Substitutions in a nanobody designed against McbR

The target is the HTH-type transcriptional regulator McbR from Roseovarius.

Target sequence: MNDRKTGATLPDFQPRRRMSDLDHVYSQLSRSIMMGEFVPGQKLKLKELAEVFDTSQMPVREALSRLVVSHVLEAAPRKSVTVPQVDAKRLEDLISIRIDLECKALRLVASEPNQPLADDLEAINSTMDKEAARTKPSIKNYLAINHEFHFSIYERSGNPDLTSIIEILWLRYGPLLNLLRNNSLNFAKHDHHEKIIRAVRIGNPDLGVEGLTGDLMEAAVVIKNALEP

Starting nanobody, numbered sequentially along the chain: EVQLVESGGGLVQPGGSLRLSCAASGFVFRLYSMAWFRQAPGKEREFVAESKSDGSTKYGASVVGRFTMSRDDSKNTVYLQMNSLRAEDTAVYYCAARRRLGSIFGYEYWGQGTLVTVSS

All structures and binding outcomes here are computed predictions, not measurements.

The first variant changes the binder's Phe27 to Tyr in CDR1 and Arg99 to Tyr in CDR3. The thing to know about this pair is that it weakens the predicted interaction. Neither the variant nor the starting design has a reliable pose, so contacts cannot explain the loss. The starting design remains the reference, the best design so far.

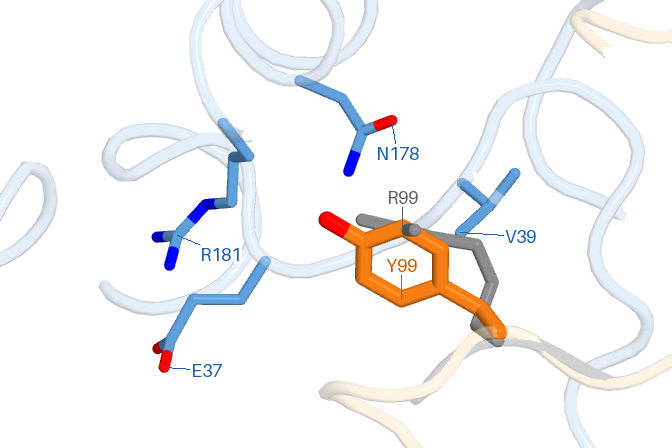
Arg99 to Tyr near target Glu37, Val39, Asn178 and Arg181, with the old binder laid onto the new pose and the old side chain gray, the new one orange and target residues blue. In every panel, a dashed line is a polar contact in that particular model; the text follows the consensus of the predictions, so the two can differ.

For Tyr32 to Lys in the binder's CDR1, the predicted binding verdict is a worsening. An aromatic ring gives way to a flexible, positively charged chain, but again neither model is settled enough to show why that matters. Tyr32 stays.

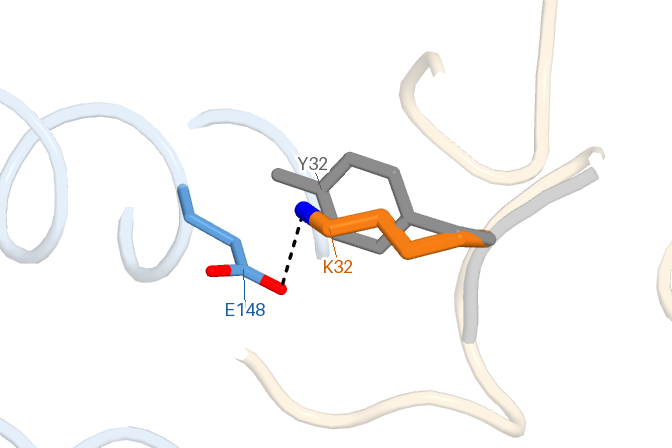
Lys replacing binder Tyr32, with target Glu148.

Next comes Lys52 to Pro in CDR2, a predicted improvement on the reference. The binder now has an interpretable pose, though Pro52 itself makes no consistent contact with the target. Proline restricts the backbone and this substitution also removes a charge, so the benefit may be indirect, perhaps through loop shape. This variant becomes the reference.

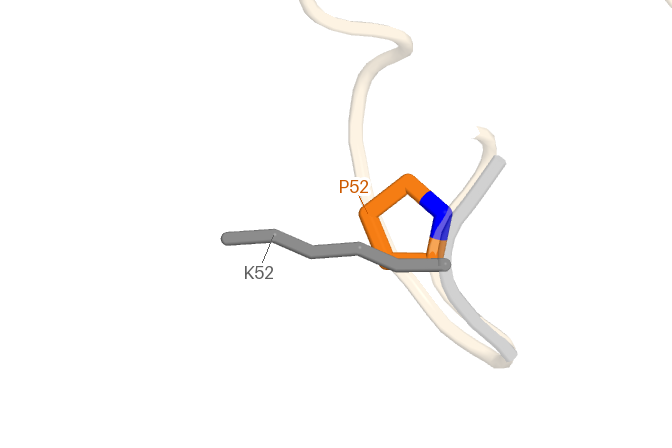
Lys52 to Pro in the binder, with no target residue near enough to draw.

The Tyr109 to Asp change in CDR3 seems to hurt predicted binding badly. Tyr109 only grazes the target's Arg31, and with Asp the pose becomes uncertain. So light a contact hardly explains so large a loss, and the ring may instead support the binder's own loop. Tyr109 is kept.

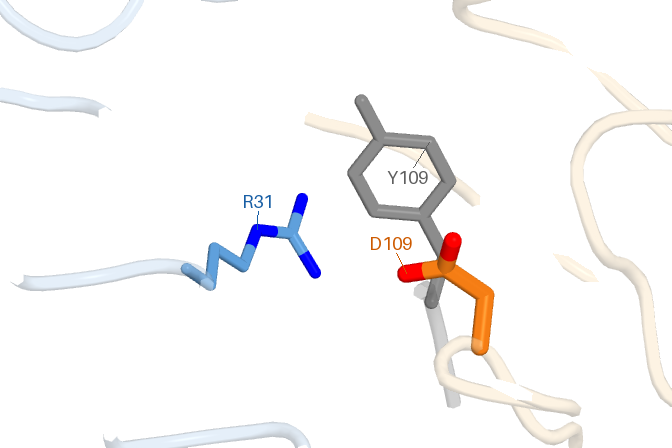
Asp in place of binder Tyr109, with target Arg31.

What the variant combining Gly26 to Leu in CDR1 with Gly106 to Leu in CDR3 does to predicted binding is improve it greatly. Gly26 brushes the target's Thr127, whereas Leu26 finds no lasting partner. Gly106 just reaches the target's Ser27, while Leu106 packs against Met19 and Asp23 and hydrogen-bonds to Ser27 through its backbone. The binder's Phe27 also settles against the target's Thr127, Asn141 and Ala144.

In exchange, binder Tyr32 stops packing against target Glu148, and binder Arg100 loses its packing and salt bridge with target Glu155. The new packing plausibly outweighs these losses, but neither leucine can be credited separately. Both enter the reference.

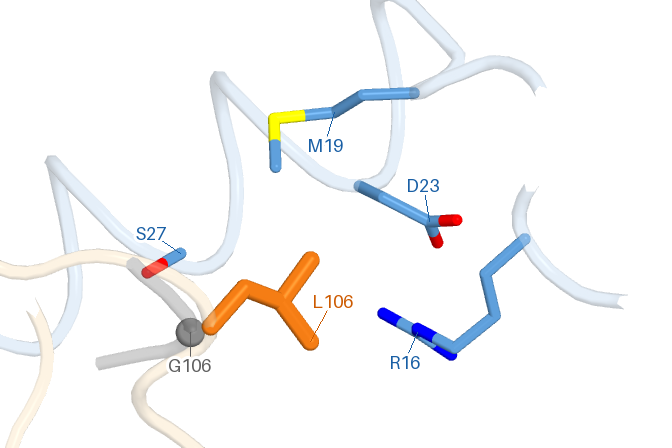
Gly106 to Leu in the binder, with target Arg16, Met19, Asp23 and Ser27.

Relative to this reference, Tyr32 to Leu in CDR1 makes the predicted interaction much weaker. The tyrosine hydrogen-bonds to the target's Glu148, which a leucine side chain cannot do, and the variant has no dependable pose. Lysine also fared worse here, which suggests that the position needs the ring and hydroxyl together. Tyr32 stays.

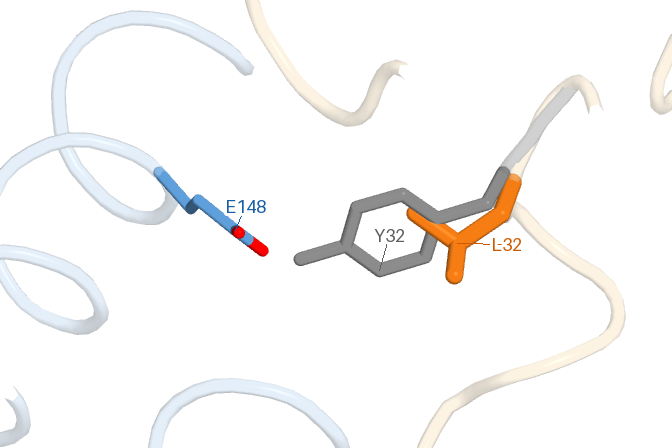
Tyr32 to Leu near target Glu148, with the variant laid onto the earlier design's pose.

The thing to know about Val28 to Ile in CDR1, made with Leu106 to Pro in CDR3, is that it sharply weakens the modelled interaction. In the reference, Val28 rests on the target's Ala123 and Ile124, and Leu106 has its packing and its backbone bond to target Ser27. The variant cannot be placed with confidence. Isoleucine might crowd the helix, or proline might distort CDR3, and the pair cannot tell us which. Neither is kept.

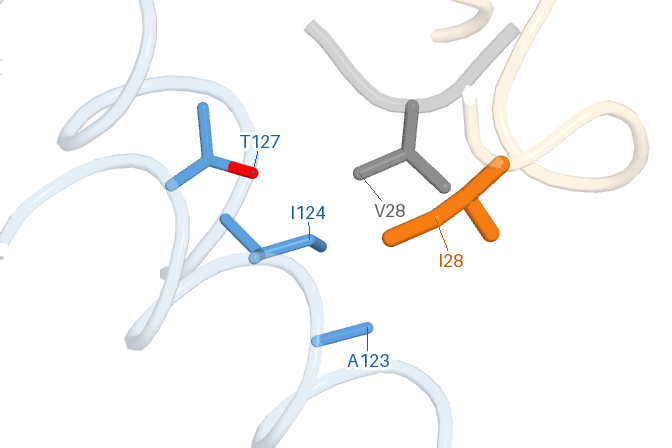
Val28 to Ile in the binder, with target Ala123, Ile124 and Thr127.

For Ile104 to Glu with Tyr107 to Thr, both in CDR3, the computed verdict is worse binding. Ile104 packs against the target's Tyr26, Glu167 and Leu171. Glu104 retains the Tyr26 contact and a backbone hydrogen bond to Glu167, but loses the other packing and brings a negative charge near an acidic residue. Thr107 trades the tyrosine's packing on target Met19 and backbone bond to Gln28 for a hydrogen bond to Arg31.

Elsewhere, binder Phe105 gains packing on target Glu167 and Leu171, and Tyr32 on Glu148, while Phe27 loses its packing. The added charge is a reasonable suspect, though this variant does not isolate it. The reference stands.

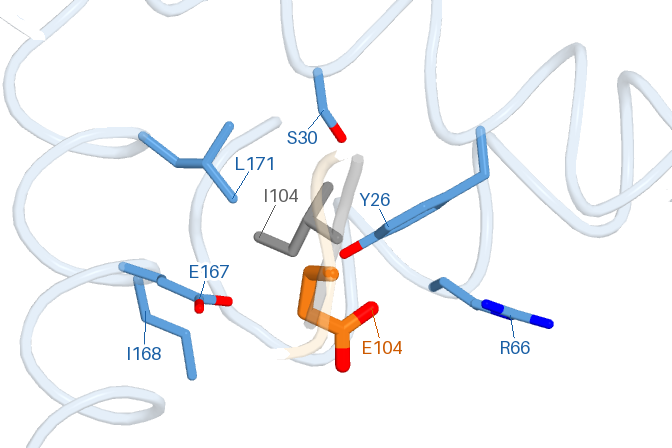
Ile104 to Glu in the binder, with target Tyr26, Ser30, Arg66, Glu167, Ile168 and Leu171.

Arg30 to Tyr in CDR1, together with Leu106 to Val in CDR3, is a large predicted regression from the reference. Tyrosine cannot reproduce Arg30's salt bridge to the target's Asp120, and valine has less reach than the leucine that lies against target Met19 and Asp23. Either could matter, and the variant offers no trustworthy pose to inspect. Both are dropped.

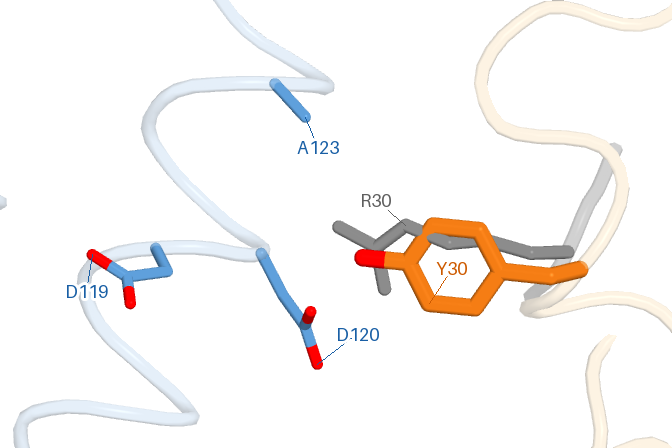
Arg30 to Tyr near target Asp119, Asp120 and Ala123, with the variant laid onto the earlier design's pose.

The Val28 to Phe change in CDR1 seems to hurt considerably in the prediction. Valine sits against the target's Ala123 and Ile124, and with phenylalanine the pose is no longer well defined. The likely reading is that this helix surface has room for a small hydrophobic group but not a ring. Val28 stays.

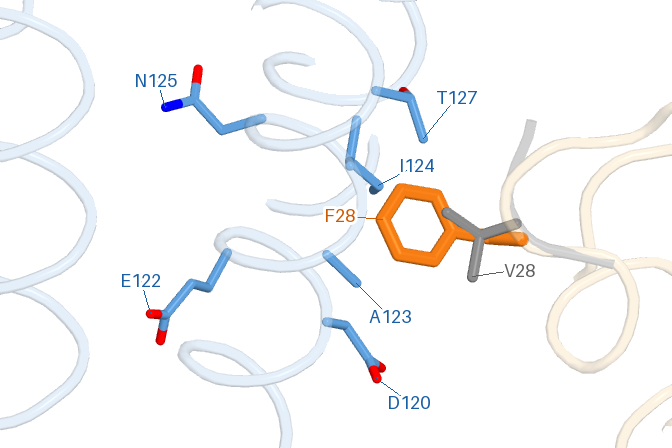
Val28 to Phe near target Asp120, Ala123, Ile124 and Thr127, with the variant laid onto the earlier design's pose.

What Tyr107 to His in CDR3 does to expected binding is improve it. The pose shifts, and the residue changes partners. Where tyrosine contacts the target's Met19 and Gln28, histidine packs against Ala144, His147 and Glu148 and hydrogen-bonds to His147. Binder Tyr32 regains its packing on target Glu148, Phe105 reaches Met35, and the Leu106 backbone bonds to Arg31, while Phe27 gives up Thr127, Asn141 and Ala144.

A smaller ring that can both pack and hydrogen-bond appears to suit this partly polar helix face, although the gain may belong to the whole rearrangement. His107 joins the reference.

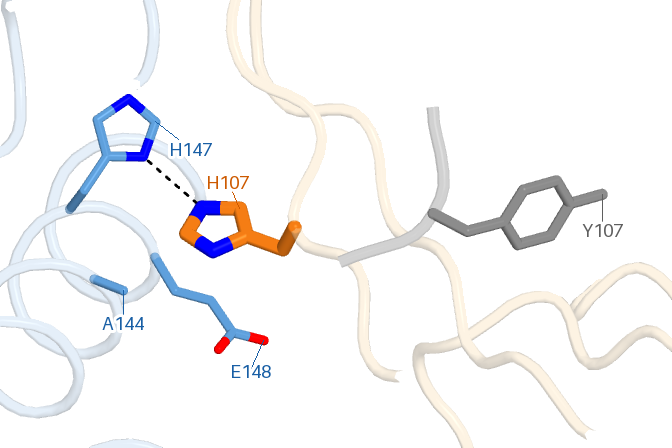
Tyr107 to His near target Ala144, His147 and Glu148, with the old binder laid onto the new pose.

Relative to the new reference, Val28 to Ile alone in CDR1 makes the modelled interaction far weaker. Valine contacts the target's Ala123 and Ile124, whereas isoleucine contacts Ala123 and Thr127. One extra methylene apparently moves the contact along the helix and off the hydrophobic Ile124. Together with the phenylalanine result, this suggests a tight size limit. It also means that the earlier loss with Leu106 to Pro need not be the proline's doing. Val28 is retained.

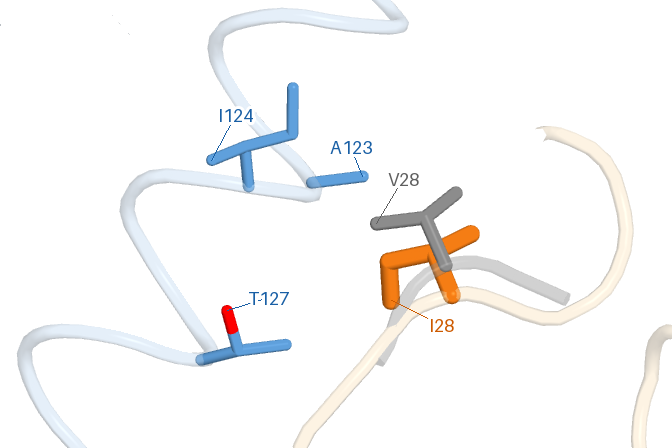
Ile replacing binder Val28, with target Ala123, Ile124 and Thr127.

The thing to know about Arg30 to Asn in CDR1 is that it weakens the predicted interaction. The salt bridge to the target's Asp120 dwindles to a marginal contact, and binder Gly102 loses its backbone hydrogen bond to target Glu155. Asparagine is short and neutral, and the earlier tyrosine also lacks a charge, so a long, positive side chain is probably what this spot favors. Arg30 stays.

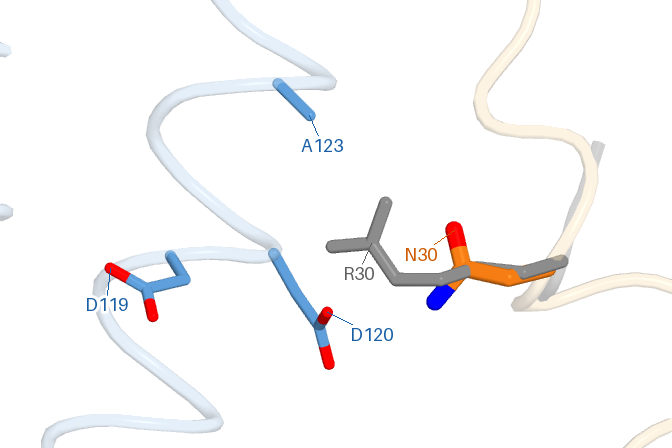
Arg30 to Asn in the binder, with target Asp119, Asp120 and Ala123.

For Ile104 to Glu alone in CDR3, the predicted binding verdict is much worse. Isoleucine packs against the target's Glu167 and Leu171 and bonds to Glu167 through its backbone. With glutamate, the binder adopts a different pose and this residue has no stable target contact. Lost hydrophobic packing and repulsion from Glu167 would account for both variants carrying Glu104. The substitution is discarded.

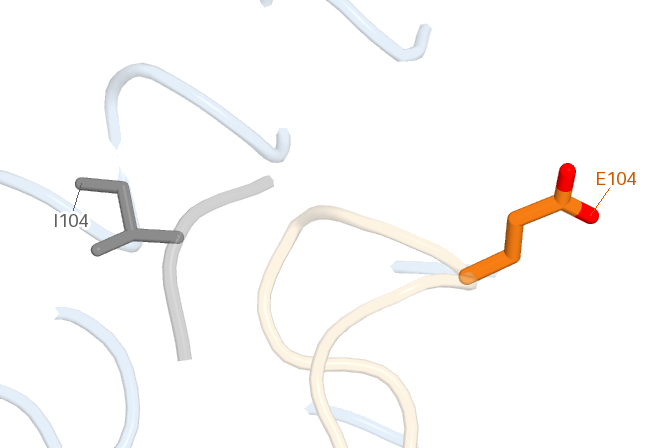
Ile104 to Glu with the old binder laid onto the new pose and no target residue near enough to draw.

The best design overall is therefore the His107 variant, carrying Gly26 to Leu, Lys52 to Pro, Gly106 to Leu and Tyr107 to His. It has a confidently modelled interface and is predicted to bind far better than the starting nanobody.

Final sequence: EVQLVESGGGLVQPGGSLRLSCAASLFVFRLYSMAWFRQAPGKEREFVAESPSDGSTKYGASVVGRFTMSRDDSKNTVYLQMNSLRAEDTAVYYCAARRRLGSIFLHEYWGQGTLVTVSS

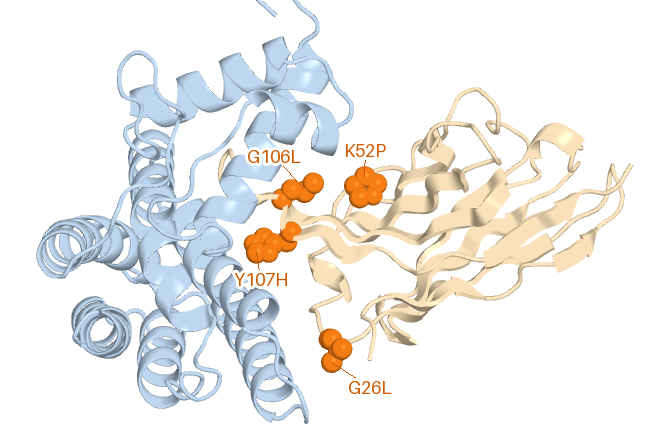
The whole final complex, with the target pale blue, the binder pale orange and side chains that differ from the start as orange spheres.

Against this largely helical site on McbR, the predictions favor close hydrophobic fits alongside partners for the target's acidic residues. In CDR1, that means a small valine at 28 against target Ala123 and Ile124, a positive arginine at 30 for Asp120, and tyrosine at 32 to pack and hydrogen-bond with Glu148. In CDR3, they favor hydrophobic isoleucine at 104 against target Leu171 and Glu167, and histidine at 107 against Ala144, His147 and Glu148. Pro52, Tyr109 and the leucine pair at 26 and 106 are also favored, for less certain reasons.

Other modelled contacts were never probed individually. Binder Leu31 packs on target Asp120 and Ile124, Arg99 pairs with Glu148 and bonds to Ser152, and Leu101 lies against Glu148, Phe151 and Glu155. Gly102 and Ser103 hydrogen-bond to target Glu155 and Glu167 respectively, and Phe105 rests on Arg31, Met34, Met35 and His147.

The predictions argue against enlarging binder residue 28, removing the charge at 30, replacing Tyr32 with lysine or leucine, or putting an acidic side chain at 104 or 109.